Mutating a minibinder against an oxidoreductase dimerisation domain

The starting design is a 65-residue minibinder that lays its third strand and first helix against the target, a pyridine nucleotide-disulphide oxidoreductase dimerisation domain-containing protein from Actinomycetota. All structures and binding effects described here are computed, and none has been measured in a laboratory.

Target sequence: MRSARATLSHVELLSNGARVVADNIAGNDRTARYEGIPRVVFSDPEVGAVGLTSEQAQQQGLPCTRAEVDLSEAIVRPWTYEKEPRGHLGVLADADRKVLVGAWAVGPQASEWIHSAAVAVREQIPVSRLLEQVAQFPTYNEGWLKAYQQLQM

Starting binder sequence: MKKVKSVEVREESNGVKVWDIELEDGRKMTAIGPDEDQLKELLELLSKLGEEIDLEELKELARQQ

Co-folded model of the target and the binder:
């Protein structure tokens, strides 16, 4: 069976817009776009991830650093959203290139707030630029800024 | 710890894999986008905030599709 290998990348197959963009910039950007492909479990709580795991980054020899955040302790939104507040996210960065290579999220509607990390990974946005972002308050997206602030680079 | 009762996989016409997972306690969940190894990764992450899931049989159950 060769179904996934015989077709284009997940990004190209998941969205007509992603397909068009990939065709227009095929070549140099294709690898980065594939590493930015999100994956989700629609469970309670939801889980989302994008890019490399720590194990995959280590197998590739990348000089990575990571940060993890307990959202119920770090930000406000869980306390305004649920009776029993919860949330977790983390990021993995290439310490030499200063960009994210992976991210993960667990919590209510994590399928929605993983999107900002997916863009950051896909577009190779420097962590210095990510630190300049202002998340809406109070939202789960505020947690990403907390994680970026904890990265050791 | 809750065991996985069944796993079904299908590939949509756009190549995206969709997994339908049922736990032995009757809970159901859908995963969109992962391959088999990534599915295990995601389900392990779920344990950070939720009930731990025993993933020992995941690959065998997926292979039975």
């Amino acid at each position: 069976m060769r179904s996934a290998r015989a077709t284009l990348s997940h990004v190209e197959l998941l969205s007509n817009g992603a397909r068009v963009v990939a065709d227009n910039i095929a070549g140099n950007d294709r690898t980065a776009r594939y590493e930015g492909i999100p994956r989700v479990v629609f469970s309670d709580p939801e889980v989302g991830a994008v890019g490399l795991t720590s194990e995959q980054a280590q197998q590739q020899g990348l000089p990575c650093t990571r940060a993890e955040v307990d959202l119920s302790e770090a930000i406000v939104r869980p306390w305004t959203y649920e009776k029993e507040p919860r949330g977790h996210l983390g990021v993995l960065a290439d310490a030499d290139r200063k960009v994210l290579v992976g991210a993960w999220a667990v919590g209510p509607q994590a399928s929605e707030w993983i999107h900002s990390a997916a863009v950051a990974v896909r577009e190779q946005i420097p962590v210095s630029r990510l630190l300049e972002q202002v998340a809406q308050f109070p939202t789960y997206n505020e947690g990403w800024l907390k994680a970026y602030q904890q990265l050791q680079m | 710890m809750k065991k996985v009762k069944s796993v079904e996989v299908r590939e949509e016409s756009n190549g995206v894999k969709v997994w339908d997972i049922e736990l032995e306690d009757g809970r159901k969940m859908t995963a969109i986008g992962p391959d088999e190894d990534q599915l295990k990764e995601l389900l392990e992450l779920l344990s950070k905030l939720g009930e731990e899931i025993d993933l020992e049989e995941l690959k065998e159950l997926a292979r039975q599709q």

The binder's third strand pairs with a target strand through backbone hydrogen bonds, from binder Thr30 to target Phe42 and from binder Ile32 to target Val40. The helix lies across neighbouring target strands, running from target Arg39 past Val47 and Trp104 towards His88. Each design is made from, and compared with, the best one so far, called the reference. Mutations always refer to the binder.

Q: Binder Leu49, in the first helix, rests against target Pro45, Arg86, Gly87, His88 and Val106. What does L49E do?

A: Predicted affinity rises, and this design becomes the reference. Glu49 packs against target Gly87, His88 and Val106, and forms hydrogen bonds to His88 and the backbone of Gly87. Glutamate probably suits this partly polar patch because its carbon stem can pack while its tip accepts hydrogen bonds, which leucine's side chain cannot do.

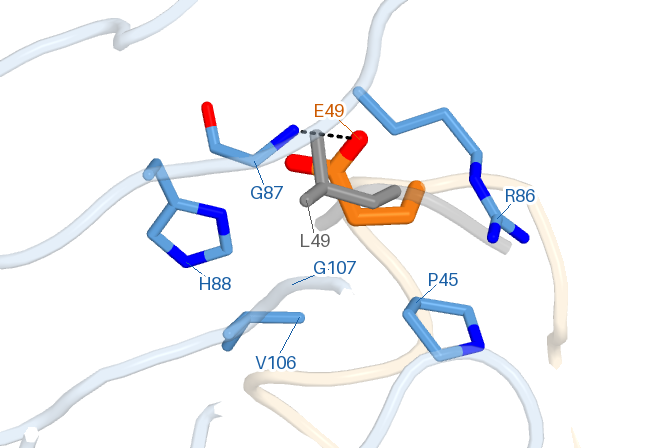
L49E beside target Pro45, Arg86, Gly87, His88 and Val106, with the old side chain gray, the new one orange and target residues blue. These views use one predicted model apiece and draw its polar contacts as dashes; the discussion ignores those that don't recur across predictions.

Q: Binder Ile32, in the third strand, makes a backbone hydrogen bond with target Val40 and packs against Phe42. How does I32S fare?

A: Predicted binding is far weaker, and the complex cannot be modelled with confidence. Serine could make the same backbone bond, so the likely losses are isoleucine's hydrophobic cover for target Phe42 and its preference for strands.

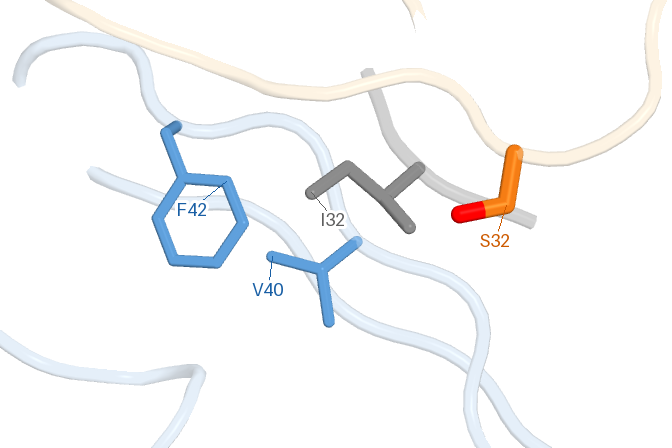
I32S, laid onto the earlier design's pose, with target Val40 and Phe42.

Q: In the helix, binder Leu42 touches target Arg39, Val41, Val47, Gly48 and Ala49, while binder Leu45 touches target Val47 and Trp104. What follows from L42F with L45I?

A: Predicted affinity falls sharply. The binder shifts, and Phe42 in its helix reaches only target Arg39, Val40 and Val41. Ile45 keeps the old partners and adds target Val106. Binder Lys48 gains target Trp104, but binder Met29, Pro34 and Glu49 each lose a contact. The aromatic ring may be too bulky to seat the helix, although either mutation could be responsible.

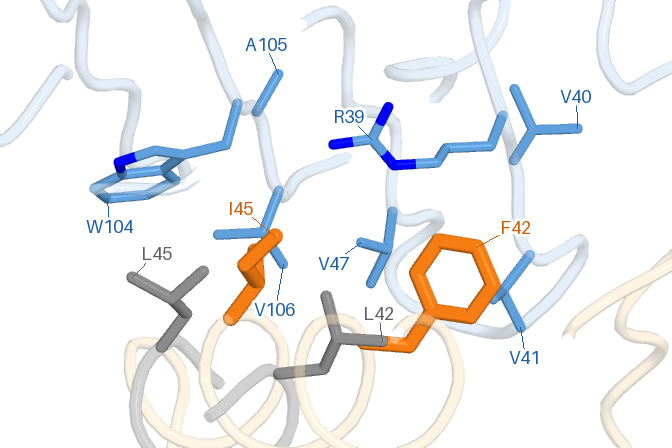
L42F and L45I with target Arg39, Val40, Val41, Val47, Trp104 and Val106.

Q: Binder Asn14 has no steady contact with the target, and binder Pro34 leans on target Arg39. Both sit in loops. What about N14E with P34R?

A: The pair strengthens predicted binding, and both mutations are carried forward. The binder settles into a shifted pose, yet neither new residue touches the target steadily. The contacts do not explain the gain, and neither mutation can be credited alone.

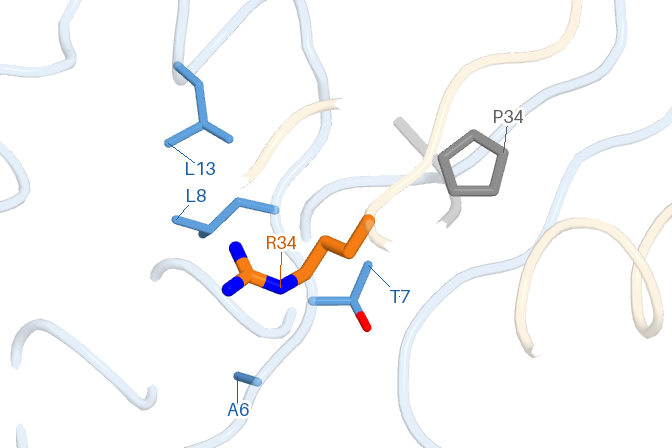
P34R near target Ala6, Thr7, Leu8 and Leu13, with the old binder laid onto the new pose.

Q: Binder Gly33, at the end of the third strand, only grazes target Arg39. What happens with G33V?

A: Predicted binding is stronger, so Val33 joins the reference. The pose shifts, but valine too only brushes target Arg39. With no new contact to account for the result, one possibility is that valine steadies the strand, since it favors an extended backbone and glycine is very flexible.

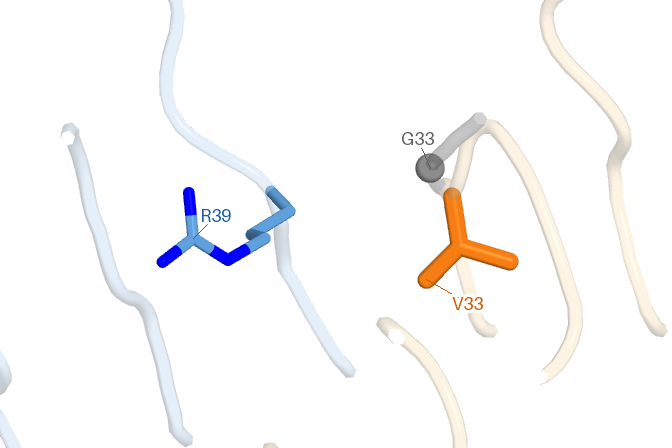
G33V next to target Arg39.

Q: Binder Glu41, in the helix, packs against target Arg39 and Thr53 and forms a salt bridge with that arginine. What is the effect of E41P?

A: Predicted affinity drops steeply, and no reliable pose emerges. Proline cannot form the salt bridge, and it lacks the backbone NH that helical hydrogen bonding needs, so it probably distorts the helix as well.

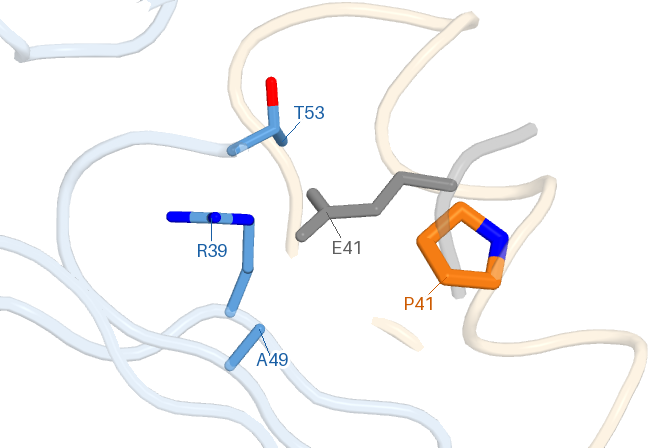
E41P, laid onto the earlier design's pose, with target Arg39, Ala49 and Thr53.

Q: Binder Asp37, early in the helix, has no lasting contact with the target. How does D37Q compare?

A: Predicted binding is about the same, and the reference stays. Gln37 finds no steady partner either, which suggests that the negative charge here contributes little.

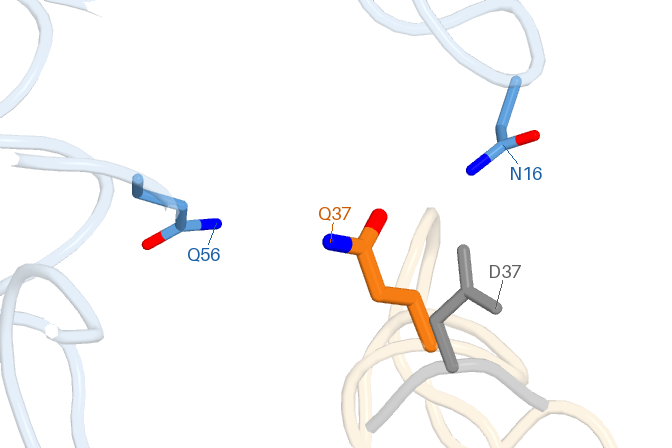
D37Q with target Asn16 and Gln56.

Q: Binder Lys28, in the third strand, just brushes target Phe42, while binder Glu41 meets target Arg39 and Thr53. What comes of K28M with E41V?

A: Predicted affinity falls. Met28 remains at the margin of target Phe42, and the binder's new Val41 touches only target Thr53. The lost salt bridge to Arg39 is a plausible cause, as is valine's poor fit to helices, though a contribution from K28M cannot be excluded.

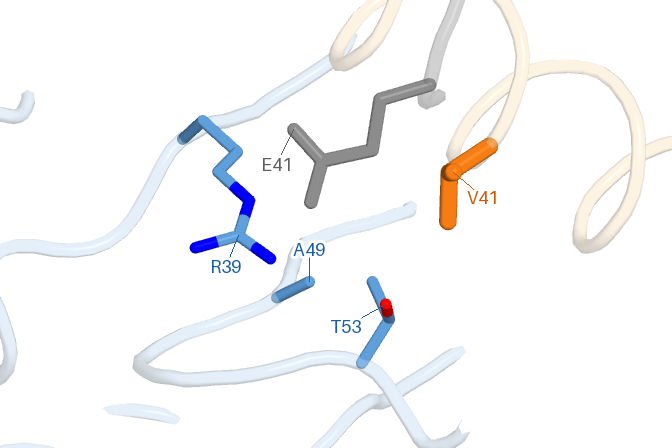
E41V with target Arg39, Ala49 and Thr53.

Q: Binder Met29, in the third strand, lies against target Val41 and Ser43. Where does M29E lead?

A: It leads to much weaker predicted binding, with no trustworthy model of the complex. Glutamate would bring a charge against hydrophobic target Val41, close to acidic Asp44. Shedding its water there is probably costly, whereas methionine packs without that penalty.

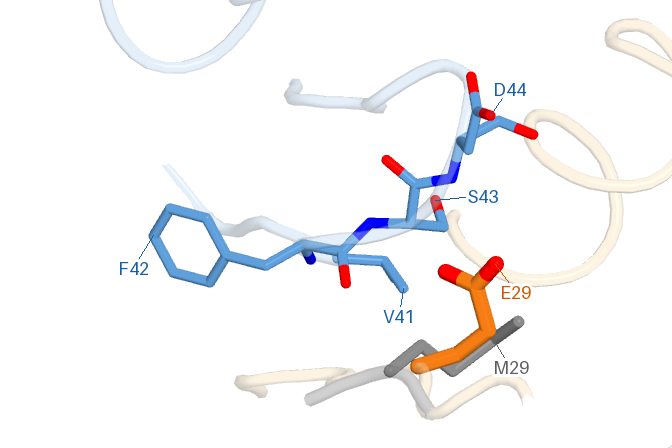
M29E, laid onto the earlier design's pose, with target Val41, Phe42, Ser43 and Asp44.

Q: Binder Asp35, in the loop before the helix, makes no consistent target contact. What does D35N bring?

A: Predicted affinity is essentially unchanged, and the mutation is not kept. Asn35 also lacks a steady contact, so trading the charge for a similarly shaped amide seems to matter little.

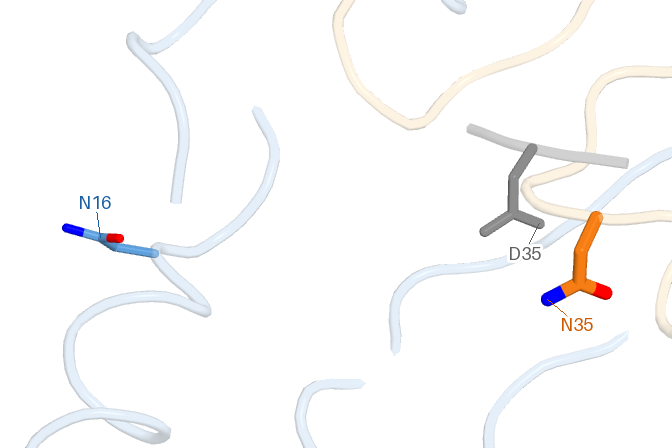
D35N with target Asn16.

Q: Binder Gln38, in the helix, packs against target Arg39. How does Q38Y turn out?

A: Predicted binding is weaker. Tyr38 still touches target Arg39 and adds a hydrogen bond to target Gln56. Farther along the binder, however, Glu49 loses a backbone hydrogen bond to target Arg86, and Glu51 loses a salt bridge to the same residue. Accommodating the ring at one end of the helix may loosen the other end.

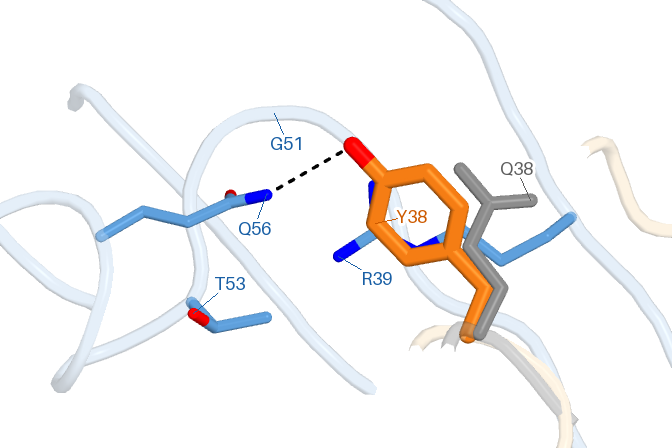
Q38Y with target Arg39, Gly51, Thr53 and Gln56, the old binder laid onto the new pose.

Q: Binder Glu41 contacts target Arg39 and Thr53, and binder Leu42 now covers target Arg39, Val40, Val41, Val47 and Gly48. What do E41W and L42M do together?

A: They lower predicted affinity. Trp41 packs against target Ala49, Thr53 and Trp104 but gives up Arg39. Met42 keeps leucine's partners and adds target Ala49, while binder Met29 loses touch with target Val41. The extra packing may not repay the missing salt bridge, though the two mutations' effects cannot be separated.

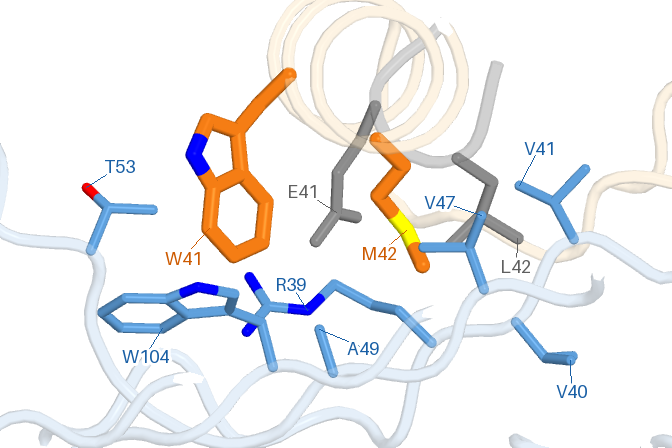
E41W and L42M with target Arg39, Val40, Val41, Val47, Ala49, Thr53 and Trp104.

Q: With binder Gln38 lying against target Arg39, what is the result of Q38D?

A: Predicted binding holds roughly level, so Gln38 stays. Asp38 keeps the packing and forms a salt bridge with target Arg39. That arginine already pairs with binder Glu41 in the reference, so a second acidic partner may add little.

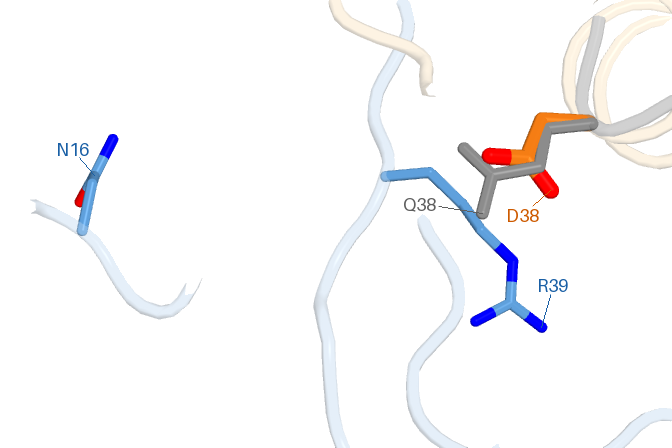
Q38D with target Asn16 and Arg39.

Q: Binder Arg27, in the third strand, skims target Asp44. Binder Lys48, in the helix, forms a salt bridge with target Glu68 and packs against His88. How do R27K and K48D fare?

A: Predicted affinity hardly moves, and neither is adopted. Lys27 has no steady contact, and Asp48 loses the salt bridge and only grazes target His88. The bridge therefore appears dispensable, perhaps because water competes well for charges at the edge of an interface.

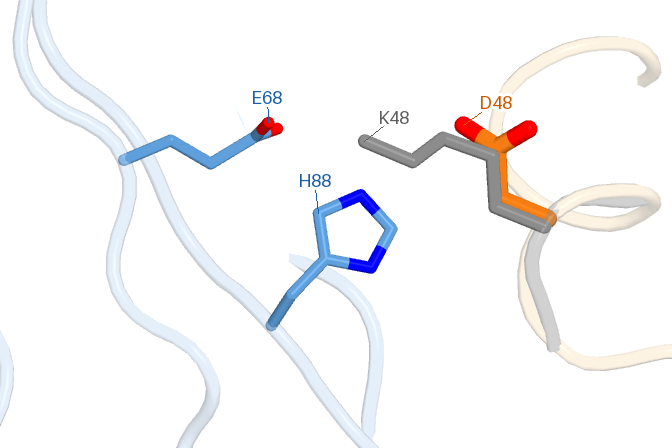
K48D with target Glu68 and His88.

Q: What if binder Gln38, which rests on target Arg39, is shortened by Q38N?

A: There is no clear change in predicted binding, and the reference stands. Asn38 still packs against the arginine. Glutamine, aspartate and asparagine all perform alike here, suggesting that a modest polar side chain is enough.

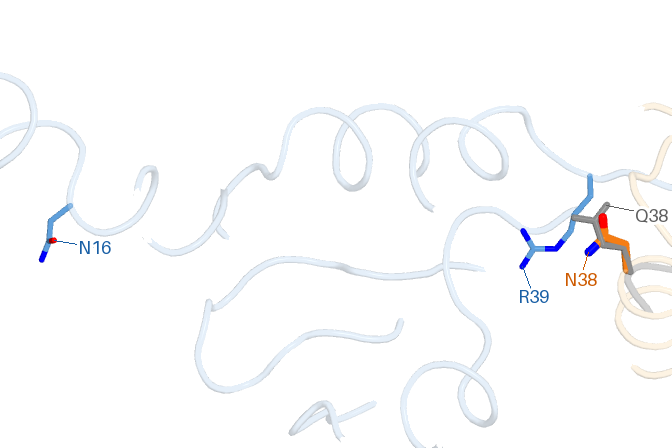
Q38N with target Asn16 and Arg39.

Q: Binder Asp37 has no steady partner on the target. What happens with D37N?

A: Predicted affinity stays about where it was, and Asp37 is retained. Like glutamine before it, asparagine makes no lasting contact, consistent with a position that faces mostly solvent.

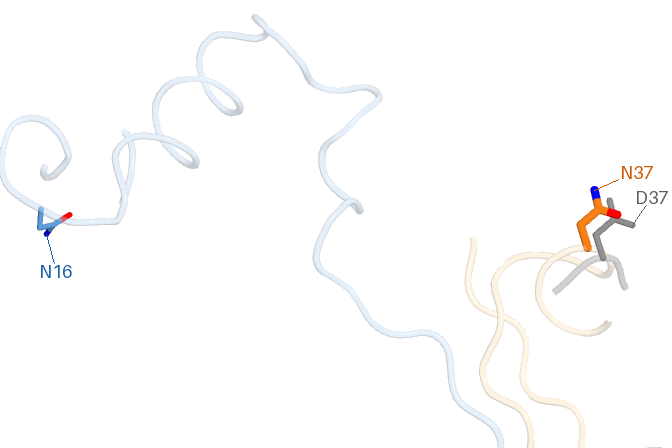
D37N with target Asn16.

Q: Binder Ala31, in the third strand, packs against target Val41. What does A31R do?

A: Predicted binding is far weaker, and the binder cannot be placed with confidence. A long, charged arginine probably has no room where alanine's methyl group meets the valine, and could force the paired strands apart.

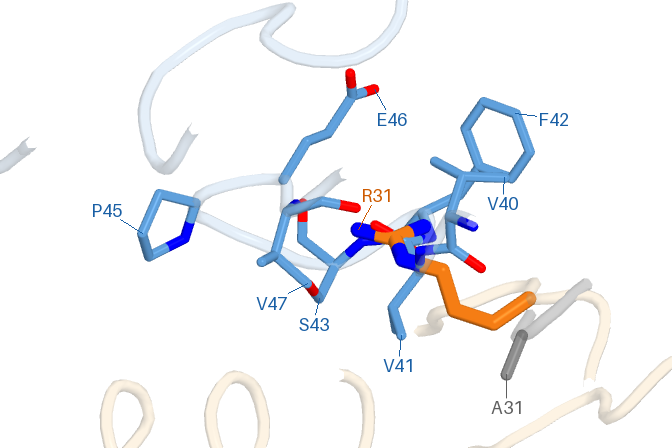
A31R, laid onto the earlier design's pose, with target Val40, Val41, Phe42, Ser43, Pro45 and Val47.

The best design overall carries N14E, G33V, P34R and L49E. Its predicted binding is far stronger than that of the starting design, and its interface is modelled with confidence.

Final binder sequence: MKKVKSVEVREESEGVKVWDIELEDGRKMTAIVRDEDQLKELLELLSKEGEEIDLEELKELARQQ

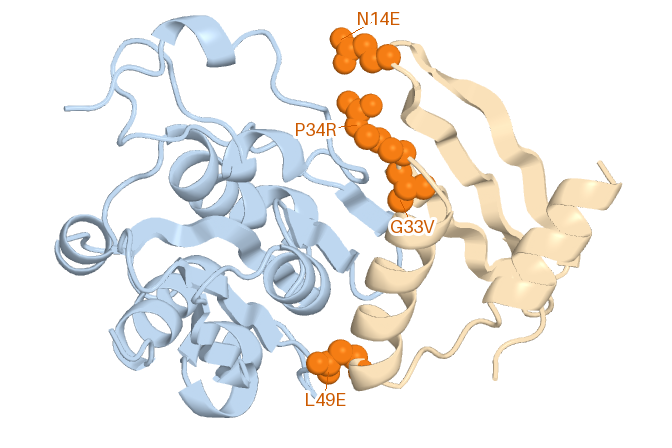
The whole final complex, with the target pale blue, the binder pale orange and side chains that differ from the start as orange spheres.

The predictions favor a binder strand that pairs with target Val40 and Phe42 through the backbone of binder Ile32 and Thr30. Along it, they favor an uncharged, hydrophobic Met29 and a small Ala31 against target Val41, and a hydrophobic Ile32 against target Phe42. Valine is preferred to glycine at binder position 33. Glu14 and Arg34 help as a pair, for reasons that remain unclear.

In the helix, the predictions favor keeping Leu42 and Leu45 over the hydrophobic surface around target Val47, with an acidic residue on either side. Binder Glu41 pairs with target Arg39, and binder Glu49 hydrogen bonds to target Gly87 and His88, with binder Glu51 reaching target Arg86 nearby. Binder positions 35, 37 and 38 tolerate the modest polar replacements tried, as do 27 and 48 when changed together.

The changes to avoid, on these predictions, are charged residues at binder positions 29 and 31, serine at 32, tyrosine at 38, proline at 41, and Phe42 combined with Ile45. Every design that gives up Glu41 has weaker predicted binding, even the one that gains packing elsewhere.